Nanobody variants against a DUF5615 domain

The chemical problem at this site is how to cover exposed hydrophobic side chains while satisfying the charged groups and backbone around them. The target is a DUF5615 domain-containing protein from Cytophagales, possibly one domain of a longer chain, and the binder is a nanobody. All structures and outcomes here come from computation, and none from experiment.

Target sequence: MKILLDENVPKKLRFRLKSRLGVTEVQTVRDMGWTGRKNGELLGLLTLNGFNLLITIDKSLYKQQNLDNFSVTVVVLNVKTTRYEDIQPIFNQLFDTILSPPPGKVVILTPQ

Starting nanobody: QVQLVESGGGLVQAGGSLRLSCAASESTLSTLAVGWFRQAPGPEREFVATINEDGSKTYYRNSVKGRFTISRDNAKNTVYLQMNNMKPEDTAVYYCAAANWPYRYSSGSDDYWGQGTQVTVSS

Predicted complex (target, then binder):
Amino acid sequence: MKILLDENVPKKLRFRLKSRLGVTEVQTVRDMGWTGRKNGELLGLLTLNGFNLLITIDKSLYKQQNLDNFSVTVVVLNVKTTRYEDIQPIFNQLFDTILSPPPGKVVILTPQ
Amino acid sequence: QVQLVESGGGLVQAGGSLRLSCAASESTLSTLAVGWFRQAPGPEREFVATINEDGSKTYYRNSVKGRFTISRDNAKNTVYLQMNNMKPEDTAVYYCAAANWPYRYSSGSDDYWGQGTQVTVSS
Repeated sequence: MKILLDENVPKKLRFRLKSRLGVTEVQTVRDMGWTGRKNGELLGLLTLNGFNLLITIDKSLYKQQNLDNFSVTVVVLNVKTTRYEDIQPIFNQLFDTILSPPPGKVVILTPQ
Repeated sequence: QVQLVESGGGLVQAGGSLRLSCAASESTLSTLAVGWFRQAPGPEREFVATINEDGSKTYYRNSVKGRFTISRDNAKNTVYLQMNNMKPEDTAVYYCAAANWPYRYSSGSDDYWGQGTQVTVSS
């Protein structure tokens, strides 16, 4: 499982994701040199580079693109802030999604 | 460094076929996943198809499934895009790109892109 973190997602999340069974790589948009790429090209680059999952807080990505055109699952964190503490309540939902990511789909995770 | 050169573009009537080729300047293309992107008049390149290093896995955007086939000949260091039953909306500059994931630790490396080849489908 290869995971890309969008720019606004806390980098600390990388350590929690890397500890999960089946996660082989966690990178950021900045690490890949893809800062500023338009969403359609970005999703294509994820597909080309074998990423399975994009984690983002940006709801516009799935509203602007037909995700059936890509092999990637887009996970949208519907959280109050980008602070790590506001993401912690959704970790179980996130980890369940990582076990079986639906290709070309959006998964919106909301704290309960 | 890998240099990619696209060829096989041109003018075709709707319903026709073209085969694009992507060749590398070095023998390392066989170690890289390769994809095709296209840019019509408009703001972004769109994904078309990908093939992994040994050709065992492919993926296509929905609008080209069943019409386009990506393949590779690693002995010739070449990737192909066979485009059948072409439509006017397939008109674009087609780019091949090689994944830089195995080489992202190389200094200054980005994804490798070709120069593009024009494909025009007349109605």

Numbering is sequential along each chain, not by an antibody scheme, and mutations are always in the binder. At the start, binder F37, F47, T50, A99 and W113 cover the target helix bearing G44, L45, T47 and L48. Binder Y59 in CDR2 hydrogen-bonds to the backbone of target D68 and F70, and binder W101 in CDR3 lies against target E25, Q27 and M32. This design is the current lead.

V34→I/G35→R/Y105→R is expected to reduce affinity greatly. In the lead, CDR1 residues V34 and G35 graze target L48, and CDR3 residue Y105 has no stable contact. The variant cannot be placed reliably, perhaps because arginine needs room that glycine does not.

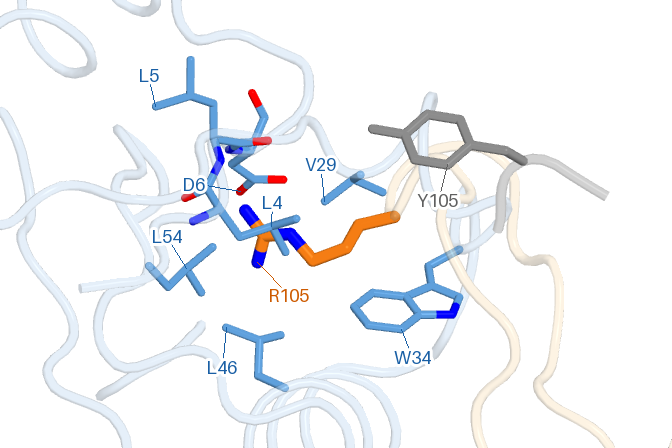
Y105→R laid onto the earlier pose near target D6, V29 and W34, with the old side chain gray, the new one orange and target residues blue. Throughout, dashed lines are the polar contacts of just the one model drawn; the description keeps to bonds found in a majority of the models.

G35→Y/A98→L/N100→Y comes out far behind in the prediction, with no dependable binding geometry. Binder G35 and A98 sit at the edge of target L48, and binder N100 brushes target N49. All grow larger, so crowding against the helix is plausible.

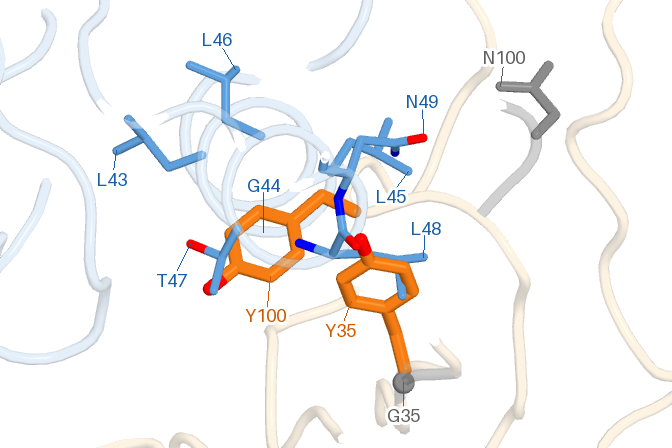
N100→Y and G35→Y laid onto the earlier pose beside target L45, L48 and N49.

N100→F/Y105→K/D111→A, all in CDR3, scores about level with the current lead. Binder F100 rests on target M32 and forms a backbone hydrogen bond to target N49, while the new lysine skims target D31. However, binder A111 drops the aspartate's faint contacts, and binder W101 leaves target Q27 and M32. Gains and losses may cancel, and the lead stays.

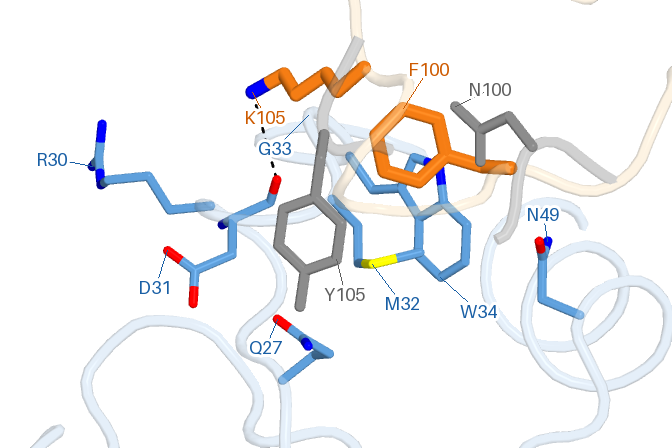
N100→F and Y105→K with target D31, M32 and N49.

A99→G/Y105→F is predicted to destabilize the complex severely, and its placement is uncertain. Binder A99 had fitted against target L48 and N49, whereas Y105 had no steady partner. Losing the alanine methyl could remove packing and loosen CDR3, though the mutations are not tested separately.

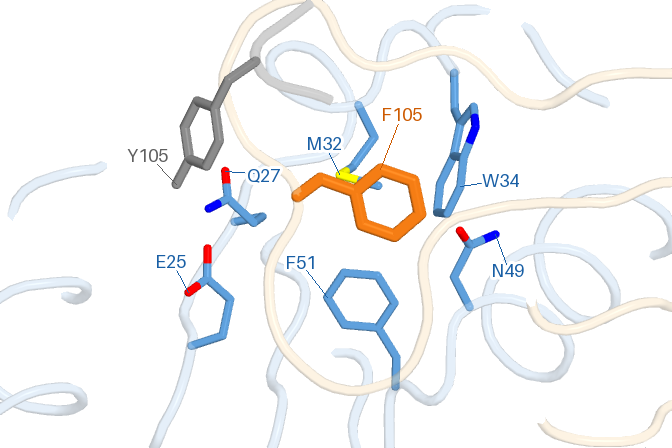
Y105→F laid onto the earlier pose near target Q27, M32 and W34.

W101→R/D111→V leaves predicted affinity essentially unchanged and is not kept. Binder R101 trades the tryptophan's patch on target E25, Q27 and M32 for contact with target N49 and a hydrogen bond to the L48 backbone. Binder V111 settles against target L45, a hydrophobic pairing that may help offset the lost ring.

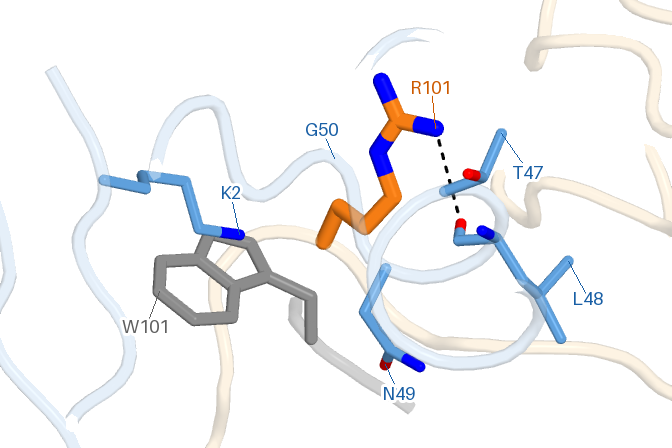
W101→R near target L48 and N49, with the old binder laid onto the new pose.

S109→P/D110→S is expected to enhance affinity. Neither original CDR3 residue holds the target, nor does the new proline, but binder S110 lies against target M32 and hydrogen-bonds to its backbone. Binder D111 gains a salt bridge to target R37 and contact with L45, and binder E44 reaches target G40. Proline may stiffen the loop while serine supplies a small, uncharged donor, though their shares are unresolved. This variant becomes the current lead.

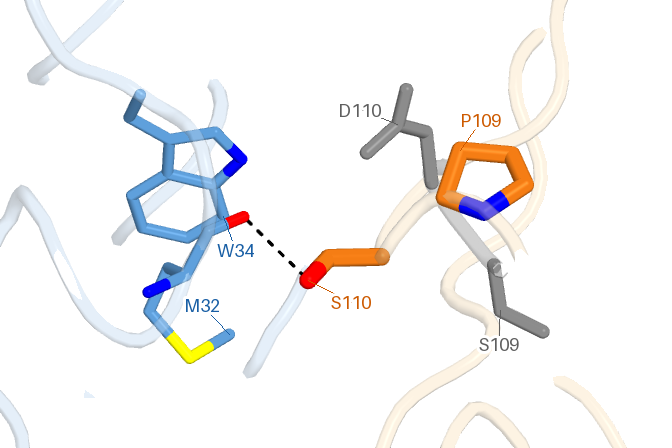
D110→S and S109→P with target M32 and W34.

K57→S/Y105→K/S107→G is superior by the score. None of these positions, 57 in CDR2 and the others in CDR3, has a stable target contact before or after. The visible gain is a hydrogen bond from binder Y59 to the target's K105. Removing the nearby binder K57 might ease that lysine's approach, but the contacts do not establish the cause. All three mutations join the current lead.

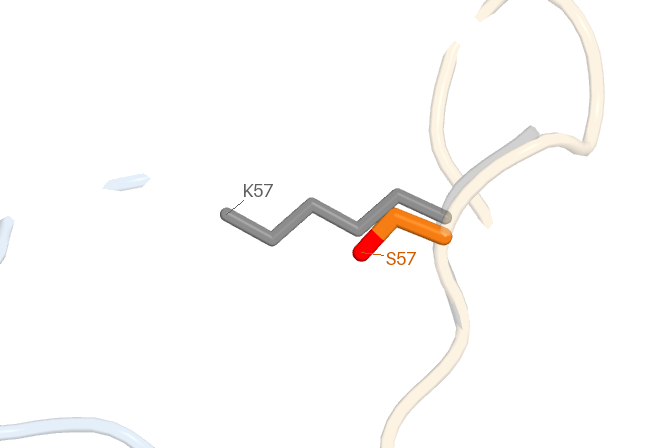
K57→S, with no target residue close enough to draw.

With G35→L/A98→V, the design is greatly inferior by the score and has no well-defined pose. Both positions again border target L48. Hydrophobic side chains would suit a leucine chemically, so space seems the likelier limit, in keeping with the earlier enlargements here.

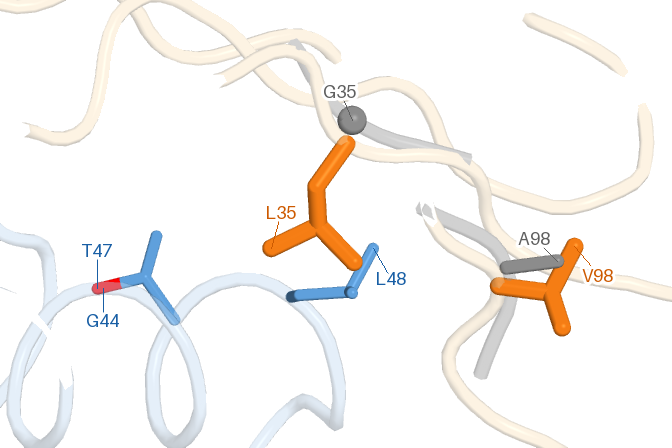
G35→L and A98→V laid onto the earlier pose beside target G44, T47 and L48.

Y59→W/A99→L/S110→A is expected to reduce affinity sharply, and the modelled arrangement is unreliable. Binder Y59 had fitted among target T47, N69, F70 and S71 while hydrogen-bonding to target D68, F70 and K105. The variant removes its hydroxyl, removes the S110 hydroxyl near target M32, and adds bulk against target L48. Any of these could be responsible.

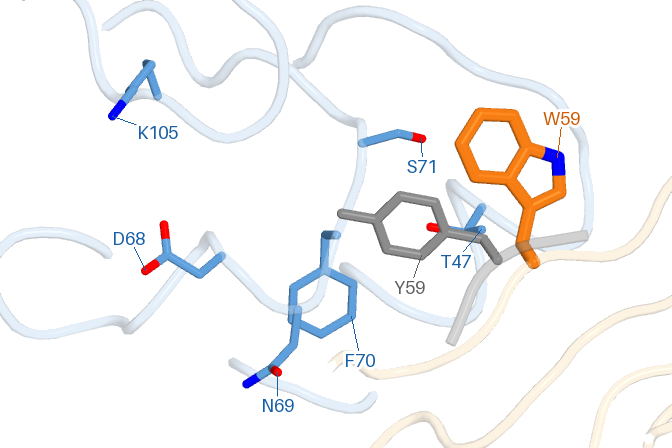
Y59→W with target T47, D68, F70 and K105.

For A98→E/R104→G, the prediction is a much less stable complex. Binder R104 had hydrogen-bonded to the backbone of target D31, whereas glycine only brushes target G33. Binder E98 remains at the margin of target L48, an unpromising place for a charge. New hydrogen bonds to target E41, N49 and S71 apparently fail to compensate, as binder E44, T50 and Y59 also lose their links to target K38, T47 and D68, respectively.

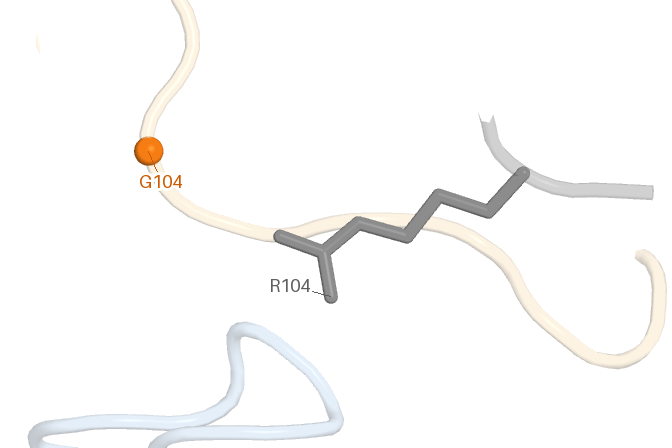
R104→G with the old binder laid onto the new pose and no target residue close enough to draw.

T50→I/A99→D falls far behind in the prediction, without a trustworthy pose. Binder T50 in CDR2 had met target T47 and L48, and binder A99 also met L48. Isoleucine may overfill its space, and a carboxylate against leucine would probably shed water without finding a partner.

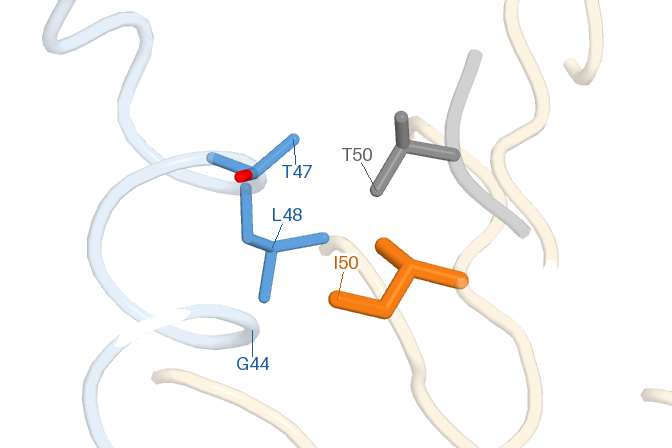
T50→I with target G44, T47 and L48.

Y59→L/S110→M is predicted to destabilize the complex substantially. Binder L59 still touches target F70 and S71 but loses the tyrosine's hydrogen bonds. Binder M110 likewise keeps contact with target M32 without bonding to its backbone. The salt bridge from binder R45 to target E41 also disappears, as do the links from binder T50 to target T47 and binder R104 to target D31. Hydrophobic contact alone seems a poor substitute for these polar anchors.

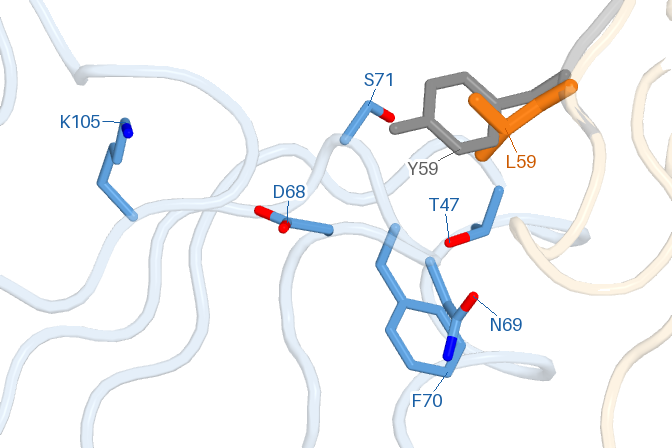
Y59→L with target T47, F70 and S71.

Y59→R/A97→L/D111→I is far inferior by the score, and its position on the target is unresolved. Isoleucine cannot reproduce binder D111's salt bridge to target R37 or its hydrogen bond to target W34. Arginine replaces the aromatic ring with a positive charge near target K105, and leucine enlarges a CDR3 position bordering target L48. Each is a plausible liability.

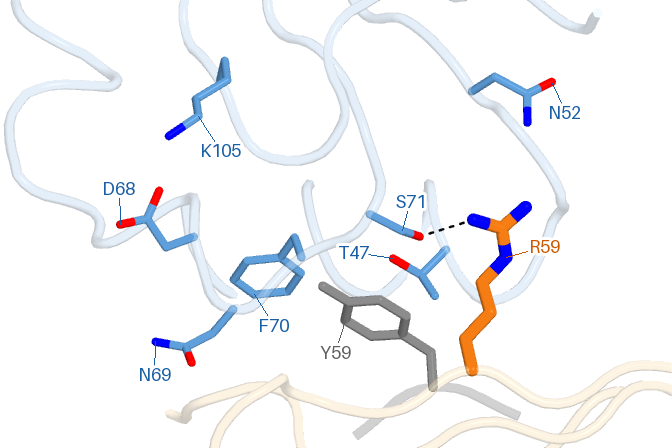
Y59→R with target D68, F70 and K105.

S110→G/D111→E comes out behind in the prediction. Binder G110 lets go of target M32, and binder E111 keeps none of the aspartate's contacts with target W34, R37 and L45. Since the charge is retained, side-chain length or loop shape probably matters too.

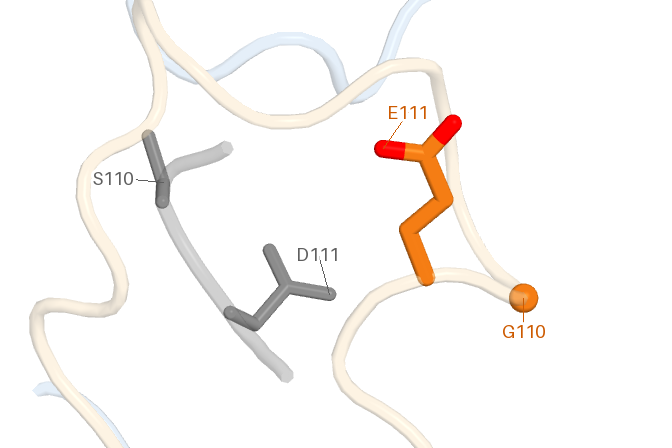
D111→E and S110→G with the old binder laid onto the new pose and no target residue close enough to draw.

A large drop in affinity is expected for W101→G/S110→I. Neither new residue holds the target, so both former contacts with target M32 vanish. Binder R104 shifts onto M32, giving up its bond to target D31 and approaching the like charge of target K2, while binder Y59 loses target K105. Unlike the earlier arginine at 101, glycine offers no replacement contact, which may contribute.

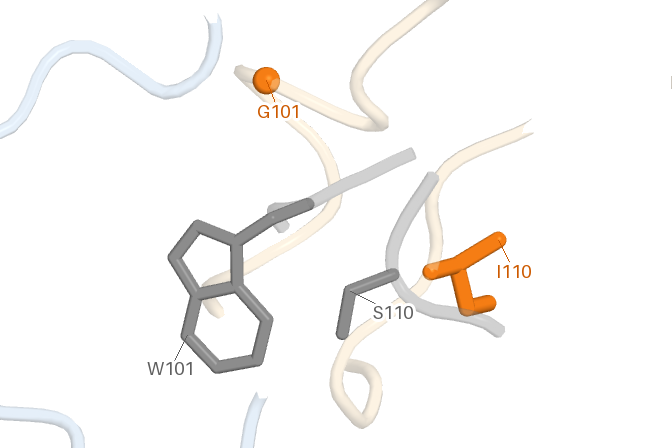
W101→G and S110→I with the old binder laid onto the new pose and no target residue close enough to draw.

A97→F/D111→L is predicted to destabilize the complex heavily, leaving no credible pose. A ring replaces a methyl beside target L48, and leucine cannot pair with target R37. Alanine and valine appeared in neutral variants at binder 111, but before that salt bridge formed, so the aspartate's value may depend on the surrounding loop.

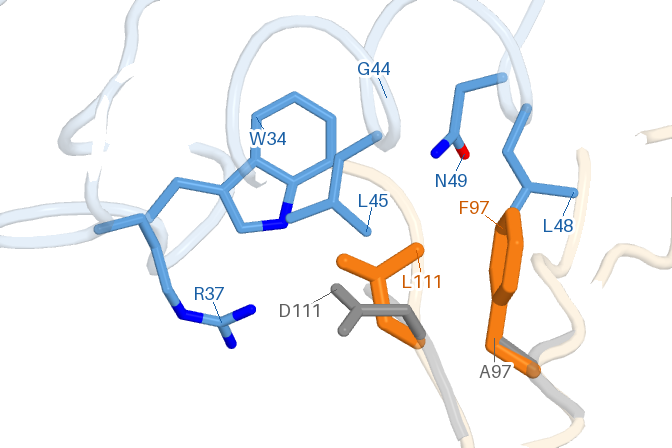
D111→L and A97→F laid onto the earlier pose near target W34, R37 and L48.

V34→I/Y59→L/A99→S is inferior by the score. Binder I34 grazes target L48 as valine did, and binder S99 exchanges its L48 contact for a hydrogen bond to target N49. Binder L59 retains only target T47. Binder W101 gains target F51 and binder S110 adds a backbone-to-backbone bond with target M32, but these seem insufficient to replace the tyrosine's network.

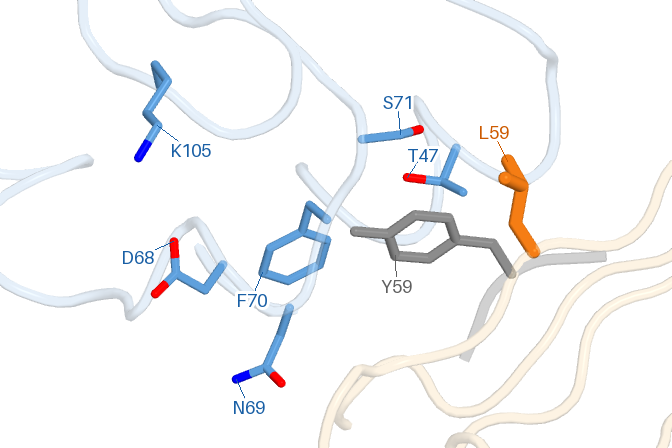
Y59→L with target T47, D68, F70 and K105.

The best design overall carries K57→S/Y105→K/S107→G/S109→P/D110→S. It comes out far ahead of the start in the prediction, and its interface is modelled with confidence.

Final nanobody: QVQLVESGGGLVQAGGSLRLSCAASESTLSTLAVGWFRQAPGPEREFVATINEDGSSTYYRNSVKGRFTISRDNAKNTVYLQMNNMKPEDTAVYYCAAANWPYRKSGGPSDYWGQGTQVTVSS

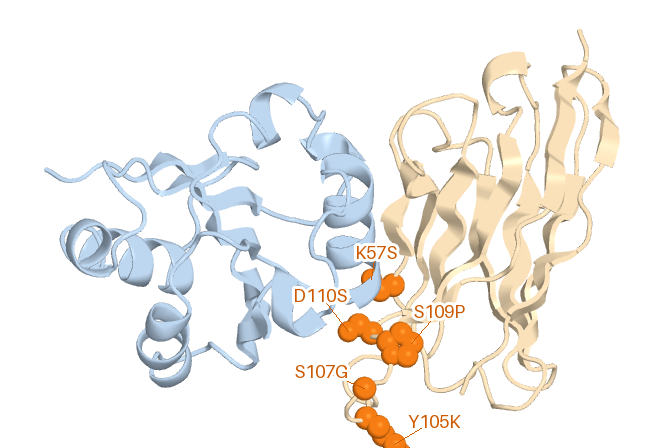
The whole final complex, with the target pale blue, the binder pale orange and side chains that differ from the start as orange spheres.

The predictions favor a close, largely hydrophobic cover over target G44, L45, T47 and L48, supplied by binder F37, F47, T50, A99 and W113. They favor tyrosine at binder 59, combining ring contact with hydrogen bonds to the target D68 and F70 backbone and to target K105. In CDR3, the preferred arrangement has serine at 110 for the target M32 backbone, aspartate at 111 for target W34 and R37, and arginine at 104 for the target D31 backbone. Tryptophan at 101 covers target E25, Q27 and M32, although an arginine variant scored similarly in the starting design. Binder E44 and R45 complement target K38 and E41.

The predictions disfavor added bulk or charge at binder 35 and 97 to 99 beside target L48, and hydrophobic replacements for the polar anchors once those have formed. Because every variant combines mutations, these preferences are inferred from patterns rather than isolated effects.